Lecture Notes: Reading a Binding Site on an RCK Domain, One Substitution at a Time

A glutamate is the most distinctive residue of this site. It sits among methionine, isoleucine and leucine side chains, so a binder has to satisfy a negative charge and a greasy surface in nearly the same place. The target is an RCK N-terminal domain-containing protein from a bioreactor metagenome; RCK domains are best known as regulators of potassium transport. The binder is a small helical protein of 86 residues. Structures and outcomes alike are computed, not measured: each effect on binding is judged from a modelled complex and the confidence the prediction places in its interface.

Target sequence: MYIIIAGCSKVGAILVKKLSEEGHDVAVIDRDPEKFEQLGNGCNCMTITGVPIDEDVLKEAGIEKADALAAVTDDDNTNIMIAQIARQLYRVPKVLLETDDPERQRVLTIMGLQIICPTTLTVESFFSEMLNEEGK

Starting design: QFSNLRRLKAFLDALSAIIAPTEDDEKYKKAKKRFEKLVERVRSRDKDLSREEVEEILDEVEEIAEELSDVVNIEVFKRFANQILQ

Structure prediction before any mutation:
């Protein structure tokens, strides 16, 4: 697959490395090129320095031929805008976005967006582990 | 031109998604209602917008975004809006 990771966050960097190791073609976008240091020297991926809501940057990353895009910047507004550009303008078949706010996840899911919320996942894990006694 | 209307629609849909998680409190109701009317106006268009029409719509969106500045990241909004106007 050809996959775009918009945002070289902690989540983004790990995702880029795992997808590259599985043999996918990966492009990663971040406005701060220092973020690409997280990828190390051996990542077989394309790095693009730029603001990921800019269409020129998205085209350089190959959005016109992308099979999937994940918006994983540290700003929910940016992630929503990237996702809508990818989905509505470029018709990328699989678009996911990260939100750090569970209320935003709830509402956006109702609107038909594919959301990953680390806060929700983390809370559910803690809740399950804290209250889980064997047999519950 | 044709591309500009499509980009404006995608922008307005994104902004709709950004402001959607607002609660039913009084400070958001007025701005959201005003925005819904704007979106309906744009969605009813069959033909391209002139640059002047795009500027008017984006000016109105900016006023709405300022009322919603604790939900809307203004830097991101301005960058996206300026891209449409280029």
């Amino acid at each position: 697959m050809y996959i775009i990771i918009a945002g070289c966050s902690k989540v983004g960097a790990i995702l880029v490395k795992k997808l590259s190791e599985e043999g996918h073609d990966v492009a990663v976008i971040d406005r701060d090129p220092e973020k690409f240091e997280q990828l190390g020297n051996g990542c077989n991926c394309m790095t693009i320095t730029g603001v990921p809501i800019d269409e020129d940057v998205l085209k350089e990353a190959g959005i016109e031929k992308a099979d999937a895009l994940a918006a994983v910047t540290d700003d929910d507004n940016t992630n929503i805008m990237i996702a809508q550009i990818a989905r509505q303008l470029y018709r990328v078949p699989k678009v996911l976005l990260e939100t750090d706010d569970p209320e935003r996840q709830r509402v956006l899911t109702i609107m038909g967006l594919q959301i990953i919320c680390p806060t929700t996942l983390t809370v559910e894990s803690f809740f399950s582990e804290m209250l889980n006694e064997e047999g519950k | 031109q044709f591309s500009n209307l499509r980009r404006l629609k995608a922008f307005l849909d994104a902004l709709s998604a950004i402001i959607a998680p607002t609660e039913d409190d009084e400070k958001y109701k007025k701005a959201k209602k005003r925005f819904e009317k704007l979106v309906e106006r744009v969605r009813s268009r069959d033909k391209d917008l002139s640059r002047e029409e795009v500027e008017e719509i984006l000016d109105e969106v900016e006023e709405i975004a300022e009322e919603l500045s604790d939900v809307v990241n203004i830097e991101v909004f301005k960058r996206f809006a300026n891209q449409i106007l280029q």

The glutamate is target Glu55. In the starting model, binder Arg7 on the first helix forms a salt bridge with it and also rests against target Leu89. Further along that helix, binder Ile18 covers target Asn77, Ile80 and Met81. Binder Asn73, in a loop, meets target Asp75 and Asn77. On the fourth helix, binder Phe80 lies on target Met81 and Ile85, while binder Arg79 pairs with target Asp54. Each candidate below is built on the working design, meaning the best one so far, and is compared with it.

(1) Candidate 1 carries three substitutions, R6A, S16F and R79N. The modelled interface deteriorates, and the starting design remains the working design. Binder Arg6 had used its side chain to hydrogen-bond to the backbone of target Gln88 and Leu89; Ala6 keeps only a faint touch on Leu89. Phe16 gains contact with target Met111. Asn79 still meets target Ile53 but loses Val51 and the salt bridge with Asp54, probably because asparagine carries no charge. The three effects cannot be separated.

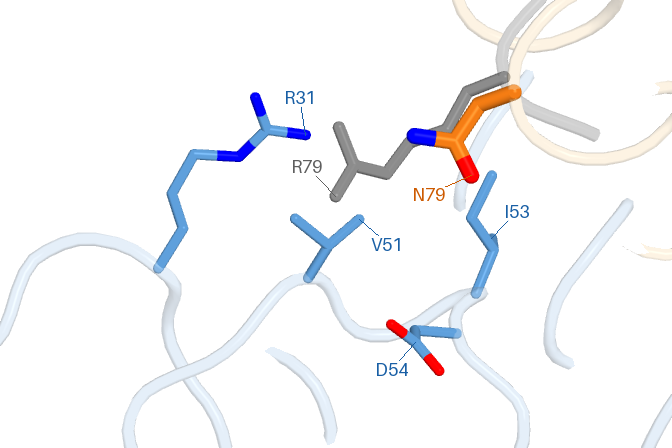
Close-up of R79N, with the old side chain in gray, the new one in orange and target residues Arg31, Val51, Ile53 and Asp54 in blue. Here and below, any dashes link polar atoms that lie close in one sampled model; the text counts only contacts that most of the models share.

(2) Candidate 2 combines R6E, I18V and N73D. Its modelled interface deteriorates too, so the working design is unchanged. Glu6 loses the hydrogen bonds that Arg6 made to the target backbone. Val18, one carbon shorter than isoleucine, still reaches target Asn77 and Ile80 but not Met81, and its backbone bond to Arg104 is gone. Asp73 now sits near target Asp75, where two negative charges presumably repel. Any of the three could be responsible for the decline.

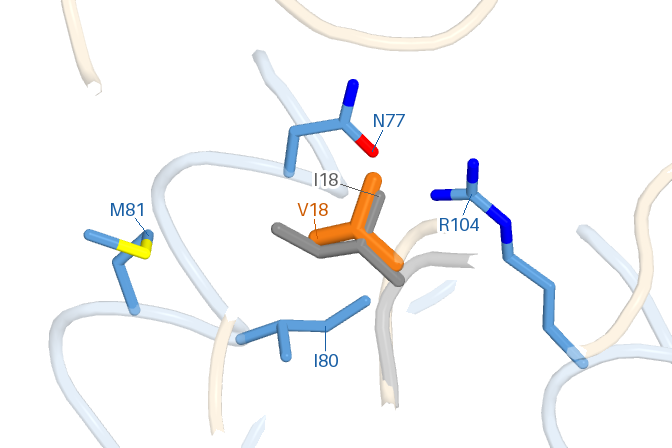
Close-up of I18V, with target residues Asn77, Ile80, Met81 and Arg104.

(3) Candidate 3 brings together R7F, F77D and Q83E. The modelled interface deteriorates sharply, and the working design stands. Before the change, Arg7 paired with target Glu55, Phe77 only grazed target Met81, and the side chain of Gln83 bonded to the backbone of target Ile53 and Glu55. Afterwards the prediction settles on no reliable placement, so there are no new contacts to interpret. One likely factor is added negative charge at positions 77 and 83, close to an already acidic part of the target.

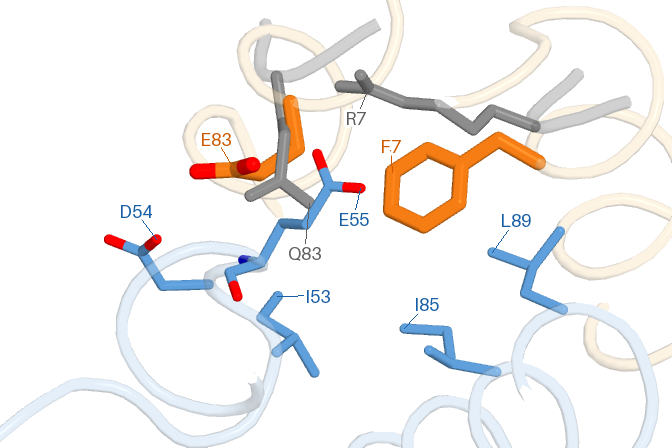
Close-up of Q83E and R7F, with target residues Ile53, Asp54, Glu55, Ile85 and Leu89.

(4) Candidate 4 is the single substitution R7E. The modelled interface deteriorates sharply; the working design is kept. Since nothing else changes, the loss belongs to position 7. Arginine there had been paired with target Glu55 and in contact with Leu89. Glutamate reverses the charge, which would set acid against acid, and that is the probable reason the model no longer finds a dependable pose.

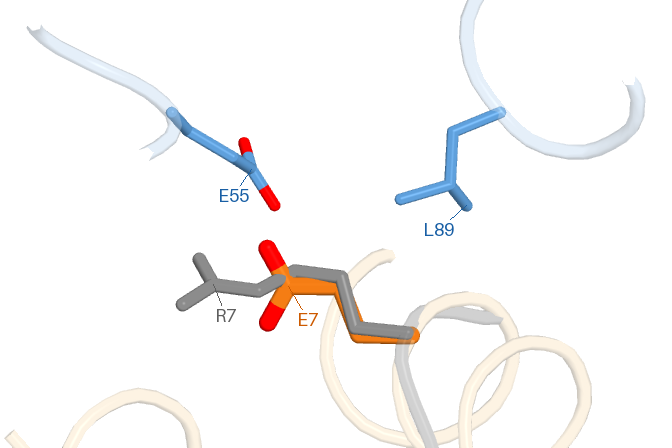
Close-up of R7E, the variant laid onto the earlier design's pose, with target residues Glu55 and Leu89.

(5) Candidate 5 tests R7Q, A17M and Q83K at once. The modelled interface deteriorates sharply, and the working design does not move. Here the new contacts can be read. Gln7 only brushes target Glu55 and Leu89, plausibly because it has no charge to offer the glutamate. Met17, on the first helix, touches target Ile80, Gln84, Leu108, Met111 and Leu113, where Ala17 had met Leu108 alone. Lys83 forms a salt bridge with target Asp56. Elsewhere, binder Asp13 loses its bond to target Gln88 and Asn73 its backbone bond to Asn77. More contact at position 17 does not rescue the trio.

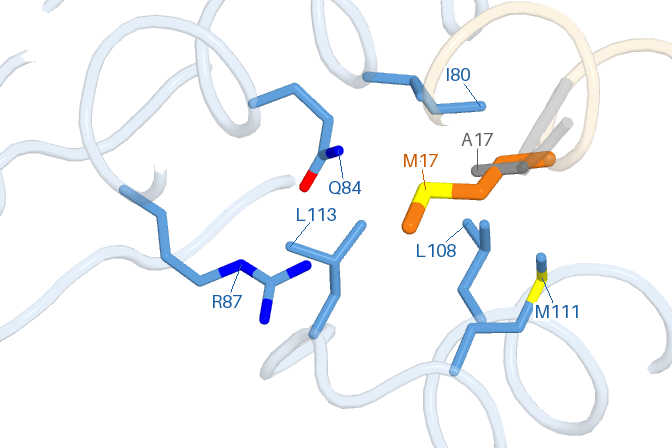
Close-up of A17M, with target residues Ile80, Gln84, Arg87, Leu108, Met111 and Leu113.

(6) Candidate 6 has R7N, N73D and R79Y. The modelled interface deteriorates sharply, leaving the working design in place. Two arginines disappear together: Arg7, partner of target Glu55, and Arg79, partner of target Asp54. Neither asparagine nor tyrosine can replace a positive charge, which may be why the pose is lost. With no trustworthy placement, the share of each substitution stays unknown.

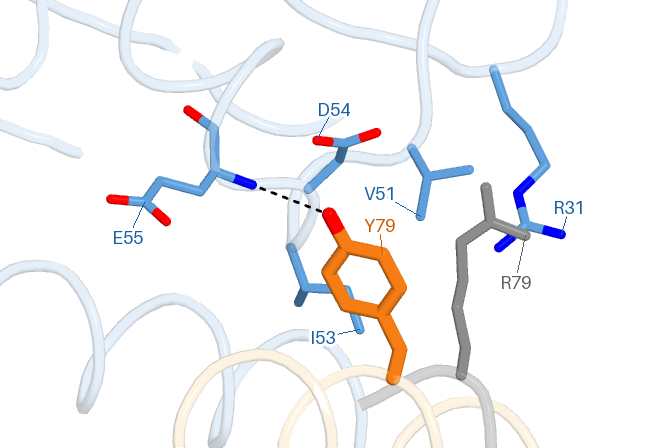
Close-up of R79Y, with target residues Arg31, Val51, Ile53, Asp54 and Glu55.

(7) Candidate 7 joins R6Q, R7T and A20L, all on the first helix. Again the modelled interface deteriorates sharply, and the working design carries on. Arg6 had bonded to the target backbone at Gln88 and Leu89, Arg7 had paired with Glu55, and Ala20 had rested on target Val107. The prediction offers no dependable view of their replacements. Threonine is short and uncharged, so it probably cannot do the work of Arg7, but the other two changes may contribute as well.

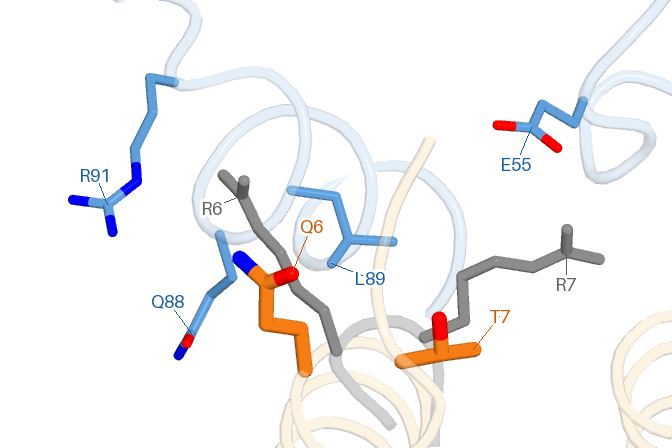
Close-up of R6Q and R7T, with target residues Glu55, Gln88, Leu89 and Arg91.

(8) Candidate 8 makes the substitutions P21E, V71L and F80L. The modelled interface deteriorates sharply, and the working design is retained. Pro21, in a loop, had lain against target Arg104; Val71, in another loop, had offered a backbone hydrogen bond to target Asn77; Phe80 had covered target Met81 and Ile85. Leucine at position 80 is smaller than phenylalanine and lacks its ring, which might weaken that cover. No confident placement emerges, so this remains a guess.

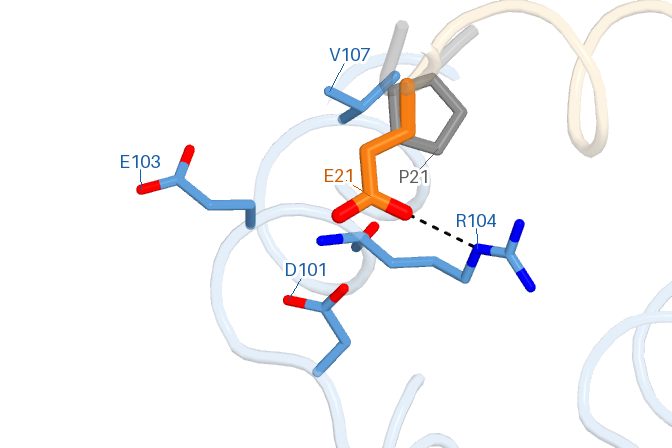
Close-up of P21E, with target residues Asp101, Glu103, Arg104 and Val107.

(9) Candidate 9 is F80Y alone. The modelled interface improves, and this candidate becomes the working design. Tyr80 keeps the contacts of Phe80 with target Met81 and Ile85 and adds a hydrogen bond to target Glu55. The likely reason is that tyrosine retains the aromatic ring while adding a polar hydroxyl. There is a small cost: binder Ile18 no longer touches target Met81.

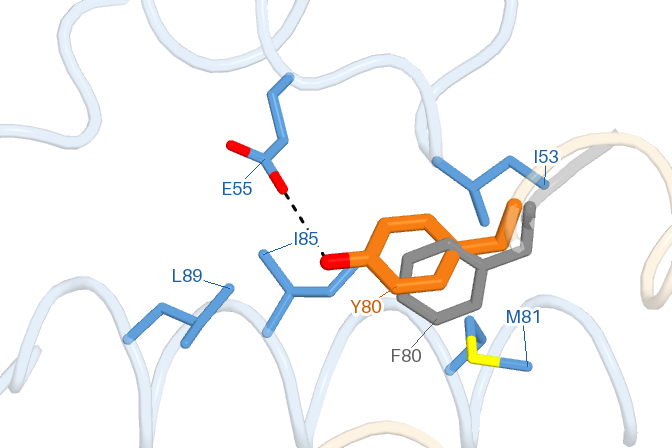
Close-up of F80Y, with target residues Ile53, Glu55, Met81, Ile85 and Leu89.

(10) Candidate 10 places R79E on the new working design. The modelled interface deteriorates, so the Tyr80 version is kept. Arg79 had paired with target Asp54 and touched Val51 and Ile53, although it also sat near the like charge of Arg31. Glu79 pairs with Arg31 instead, but it gives up Asp54 and the two hydrophobic neighbours. Losses appear farther away too: the backbone bond from binder Ile18 to target Arg104, and the bond from Asn73 to Asp75. Swapping one salt bridge for another is evidently not an even trade in this model.

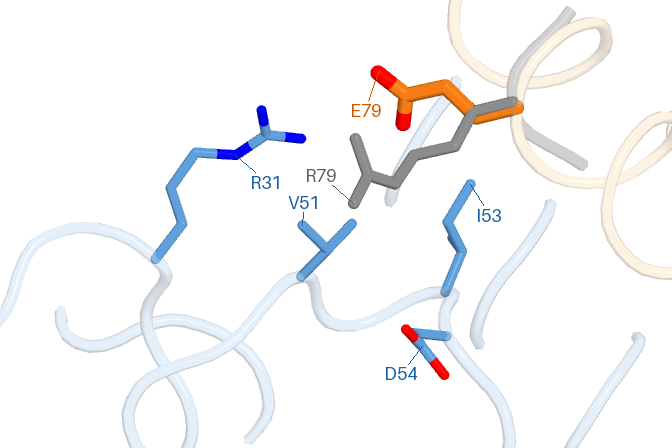
Close-up of R79E, with target residues Arg31, Val51, Ile53 and Asp54.

(11) Candidate 11 contains R7I, I18L and N73P. The modelled interface deteriorates sharply, and the Tyr80 design stays in front. Arg7 had held target Glu55, Ile18 had covered Asn77 and Ile80, and Asn73 had bonded to Asp75 and, through its backbone, to Asn77. Proline has no backbone hydrogen to donate and its side chain is nonpolar, so it could well disrupt the loop's contacts. The pose is unreliable, however, and the three substitutions cannot be told apart.

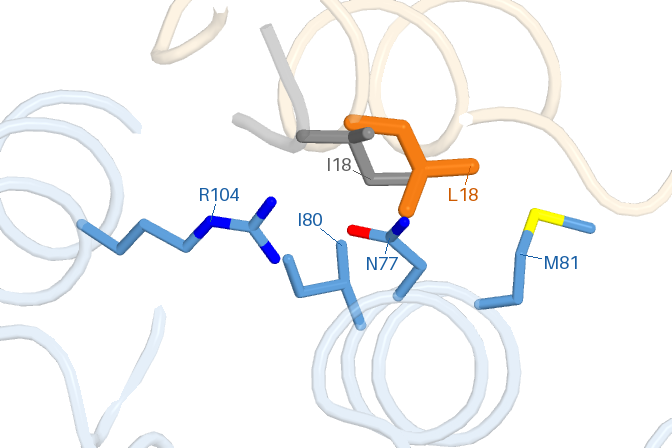
Close-up of I18L, with target residues Asn77, Ile80, Met81 and Arg104.

(12) Candidate 12 combines R7L, A10V and Y80R. The modelled interface improves, and this candidate is the new working design. Leu7 stays on target Leu89 but drops the salt bridge with Glu55. Arg80 now supplies one, while still covering Met81 and Ile85. Val10 adds target Gln84 to the contacts Ala10 had with Gln88 and Leu89. Binder Gln83 gains a hydrogen bond to Asp54, whereas Asp13 loses its bond to Gln88. A plausible reading is that the positive charge facing Glu55 has moved from position 7 to position 80, but the gain belongs to the trio as a whole.

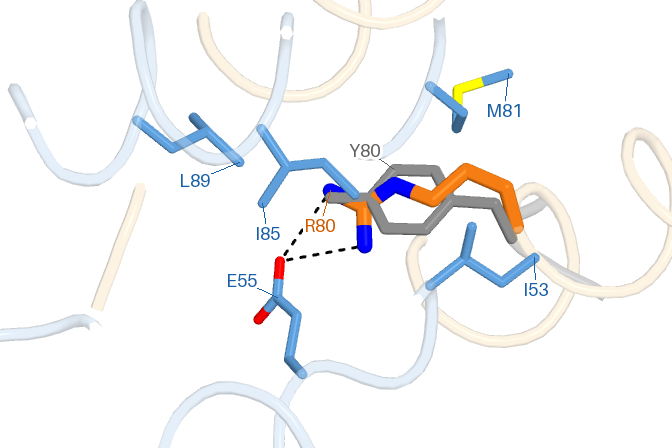
Close-up of Y80R, with target residues Ile53, Glu55, Met81, Ile85 and Leu89.

(13) Candidate 13 is V72D, a single loop substitution. The modelled interface deteriorates sharply, and the working design from candidate 12 remains. Val72 had merely grazed target Asn77, so its own contacts do not account for so large a loss. Aspartate puts a charge where there was a hydrophobic side chain, which may disturb the loop itself. No dependable pose is available to check this.

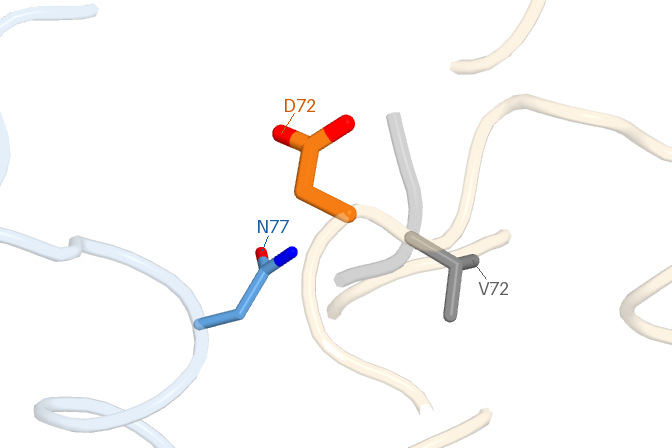
Close-up of V72D, with target residue Asn77.

(14) Candidate 14 is Q83R on its own. The modelled interface deteriorates, and Gln83 is kept. On paper the contacts look richer: Arg83 forms salt bridges with target Asp54 and Asp56, where Gln83 had a hydrogen bond to Asp54. Meanwhile binder Val71 loses its backbone bond to target Arg104, and Val76 its contact with Asn77. The contacts listed do not really settle why the balance is negative.

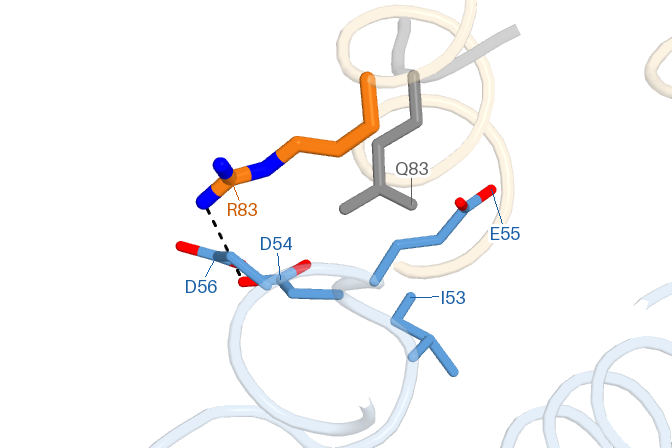
Close-up of Q83R, with target residues Ile53, Asp54, Glu55 and Asp56.

(15) Candidate 15 carries I18G, D70E and R80Y. The modelled interface deteriorates sharply; the working design is unchanged. Ile18 had covered target Asn77 and Ile80, and Arg80 had paired with Glu55. Asp70 had no steady contact with the target. Glycine has no side chain to cover anything, which likely hurts, but this candidate alone cannot show whether I18G or R80Y matters more.

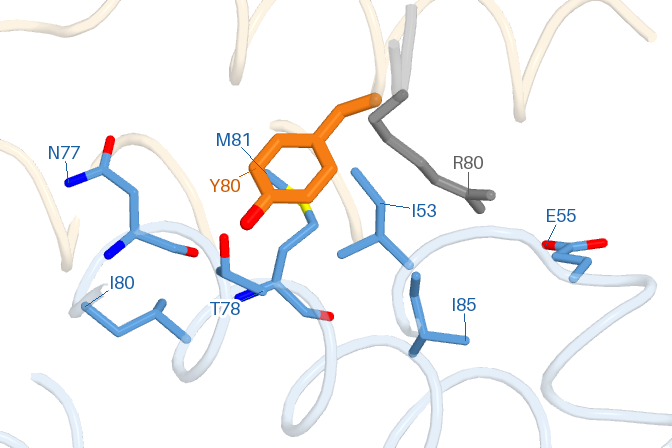
Close-up of R80Y, the variant laid onto the earlier design's pose, with target residues Ile53, Glu55, Asn77, Thr78, Ile80, Met81 and Ile85.

(16) Candidate 16 isolates I18G. The modelled interface deteriorates sharply, and Ile18 stays in the working design. This one substitution is enough to cost the model its confident pose. The probable cause is the lost hydrophobic side chain over target Asn77 and Ile80. It follows that candidate 15 says little about R80Y, since I18G by itself already brings a large loss.

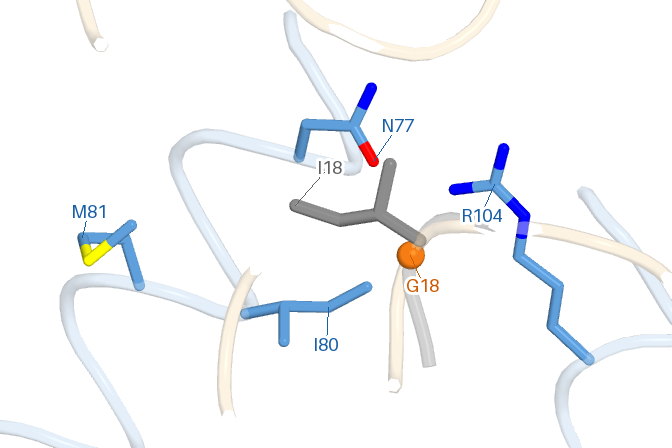
Close-up of I18G, with target residues Asn77, Ile80, Met81 and Arg104.

(17) Candidate 17 unites A17L, V76A and Q83R. The modelled interface deteriorates sharply, and the working design holds. Leu17 reaches target Ile80, Gln84, Leu108 and Met111, more than Ala17 did. Ala76, on the fourth helix, loses Val76's contact with target Asn77, as expected of a smaller side chain. Arg83 again pairs with Asp54 and Asp56. Binder Asn73 loses its backbone bond to Asn77, and Val71 its backbone bond to Arg104. The blame cannot be divided, though Q83R is already unfavourable alone.

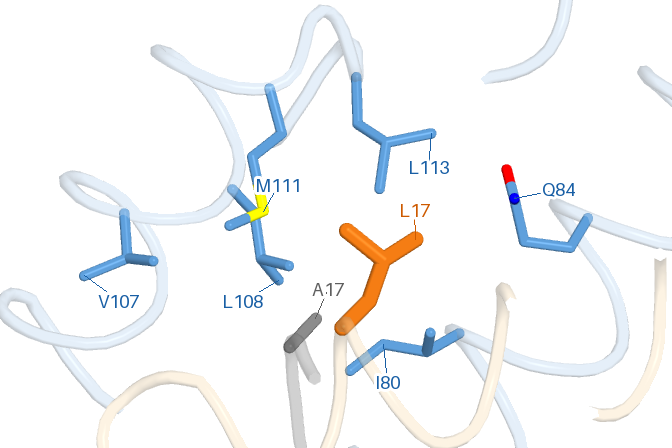
Close-up of A17L, with target residues Ile80, Gln84, Val107, Leu108, Met111 and Leu113.

(18) Candidate 18 is N73L. The modelled interface deteriorates sharply, and Asn73 is kept. Leu73 retains the backbone hydrogen bond to target Asn77 and the contact with it, but not the bond to Asp75, most likely because its side chain is nonpolar. Binder Val76 and Phe77 gain contact with target Met81, while the backbone bonds from Ile18 and Val71 to Arg104 vanish.

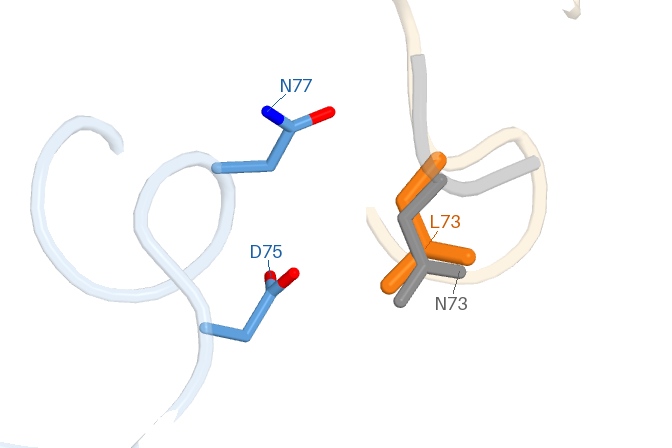
Close-up of N73L, with target residues Asp75 and Asn77.

The best design overall is therefore candidate 12. Relative to the start it carries R7L, A10V and F80R, and its modelled interface is far better.

Final design: QFSNLRLLKVFLDALSAIIAPTEDDEKYKKAKKRFEKLVERVRSRDKDLSREEVEEILDEVEEIAEELSDVVNIEVFKRRANQILQ

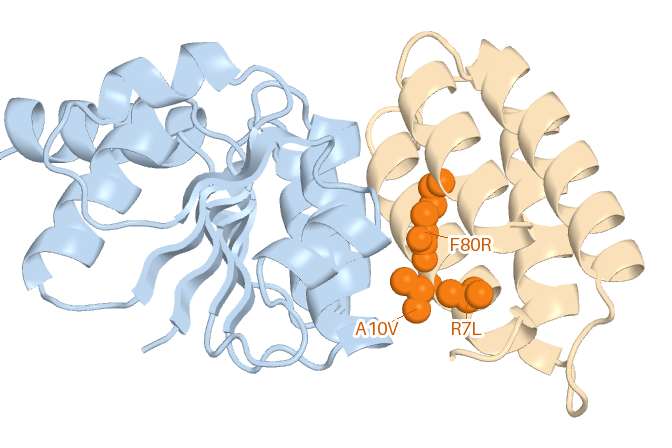
The whole final complex, with the target in pale blue, the binder in pale orange and the side chains that differ from the start as orange spheres.

What does this target want from a binder? The predictions favor an answer to Glu55 first. At position 80, tyrosine improves on phenylalanine by itself, and arginine is part of the best design, pairing with Glu55 while covering Met81 and Ile85. Position 7 depends on its surroundings. Glutamate there is harmful alone, and every other replacement for arginine fails in company, except leucine, which succeeds alongside Arg80 and Val10 and rests on Leu89.

Position 18 calls for a hydrophobic side chain over Asn77 and Ile80. Glycine is clearly unfavourable; valine and leucine appear only in losing combinations, so isoleucine is the safest choice. Position 73 favors asparagine, which can bond to Asp75: leucine fails alone, while aspartate and proline fail in combinations. Position 79 favors arginine, facing Asp54 beside Val51 and Ile53. Glutamate is worse there by itself, and asparagine and tyrosine do no better in mixed company.

Position 83 favors a neutral glutamine, since arginine is worse alone even with two acids in reach. Position 72 should not carry an aspartate. At position 17, larger side chains add contacts, but only in candidates that fail, so their own effect is open. Likewise, Arg6 is worth keeping for its bonds to the target backbone, though its replacements were never tested singly.

The broader lesson is to match charge to Glu55 and Asp54, keep a greasy cover over the helix that carries Ile80 and Met81, keep negative charge away from the acidic residues, and not to treat a longer list of contacts as proof of a better interface.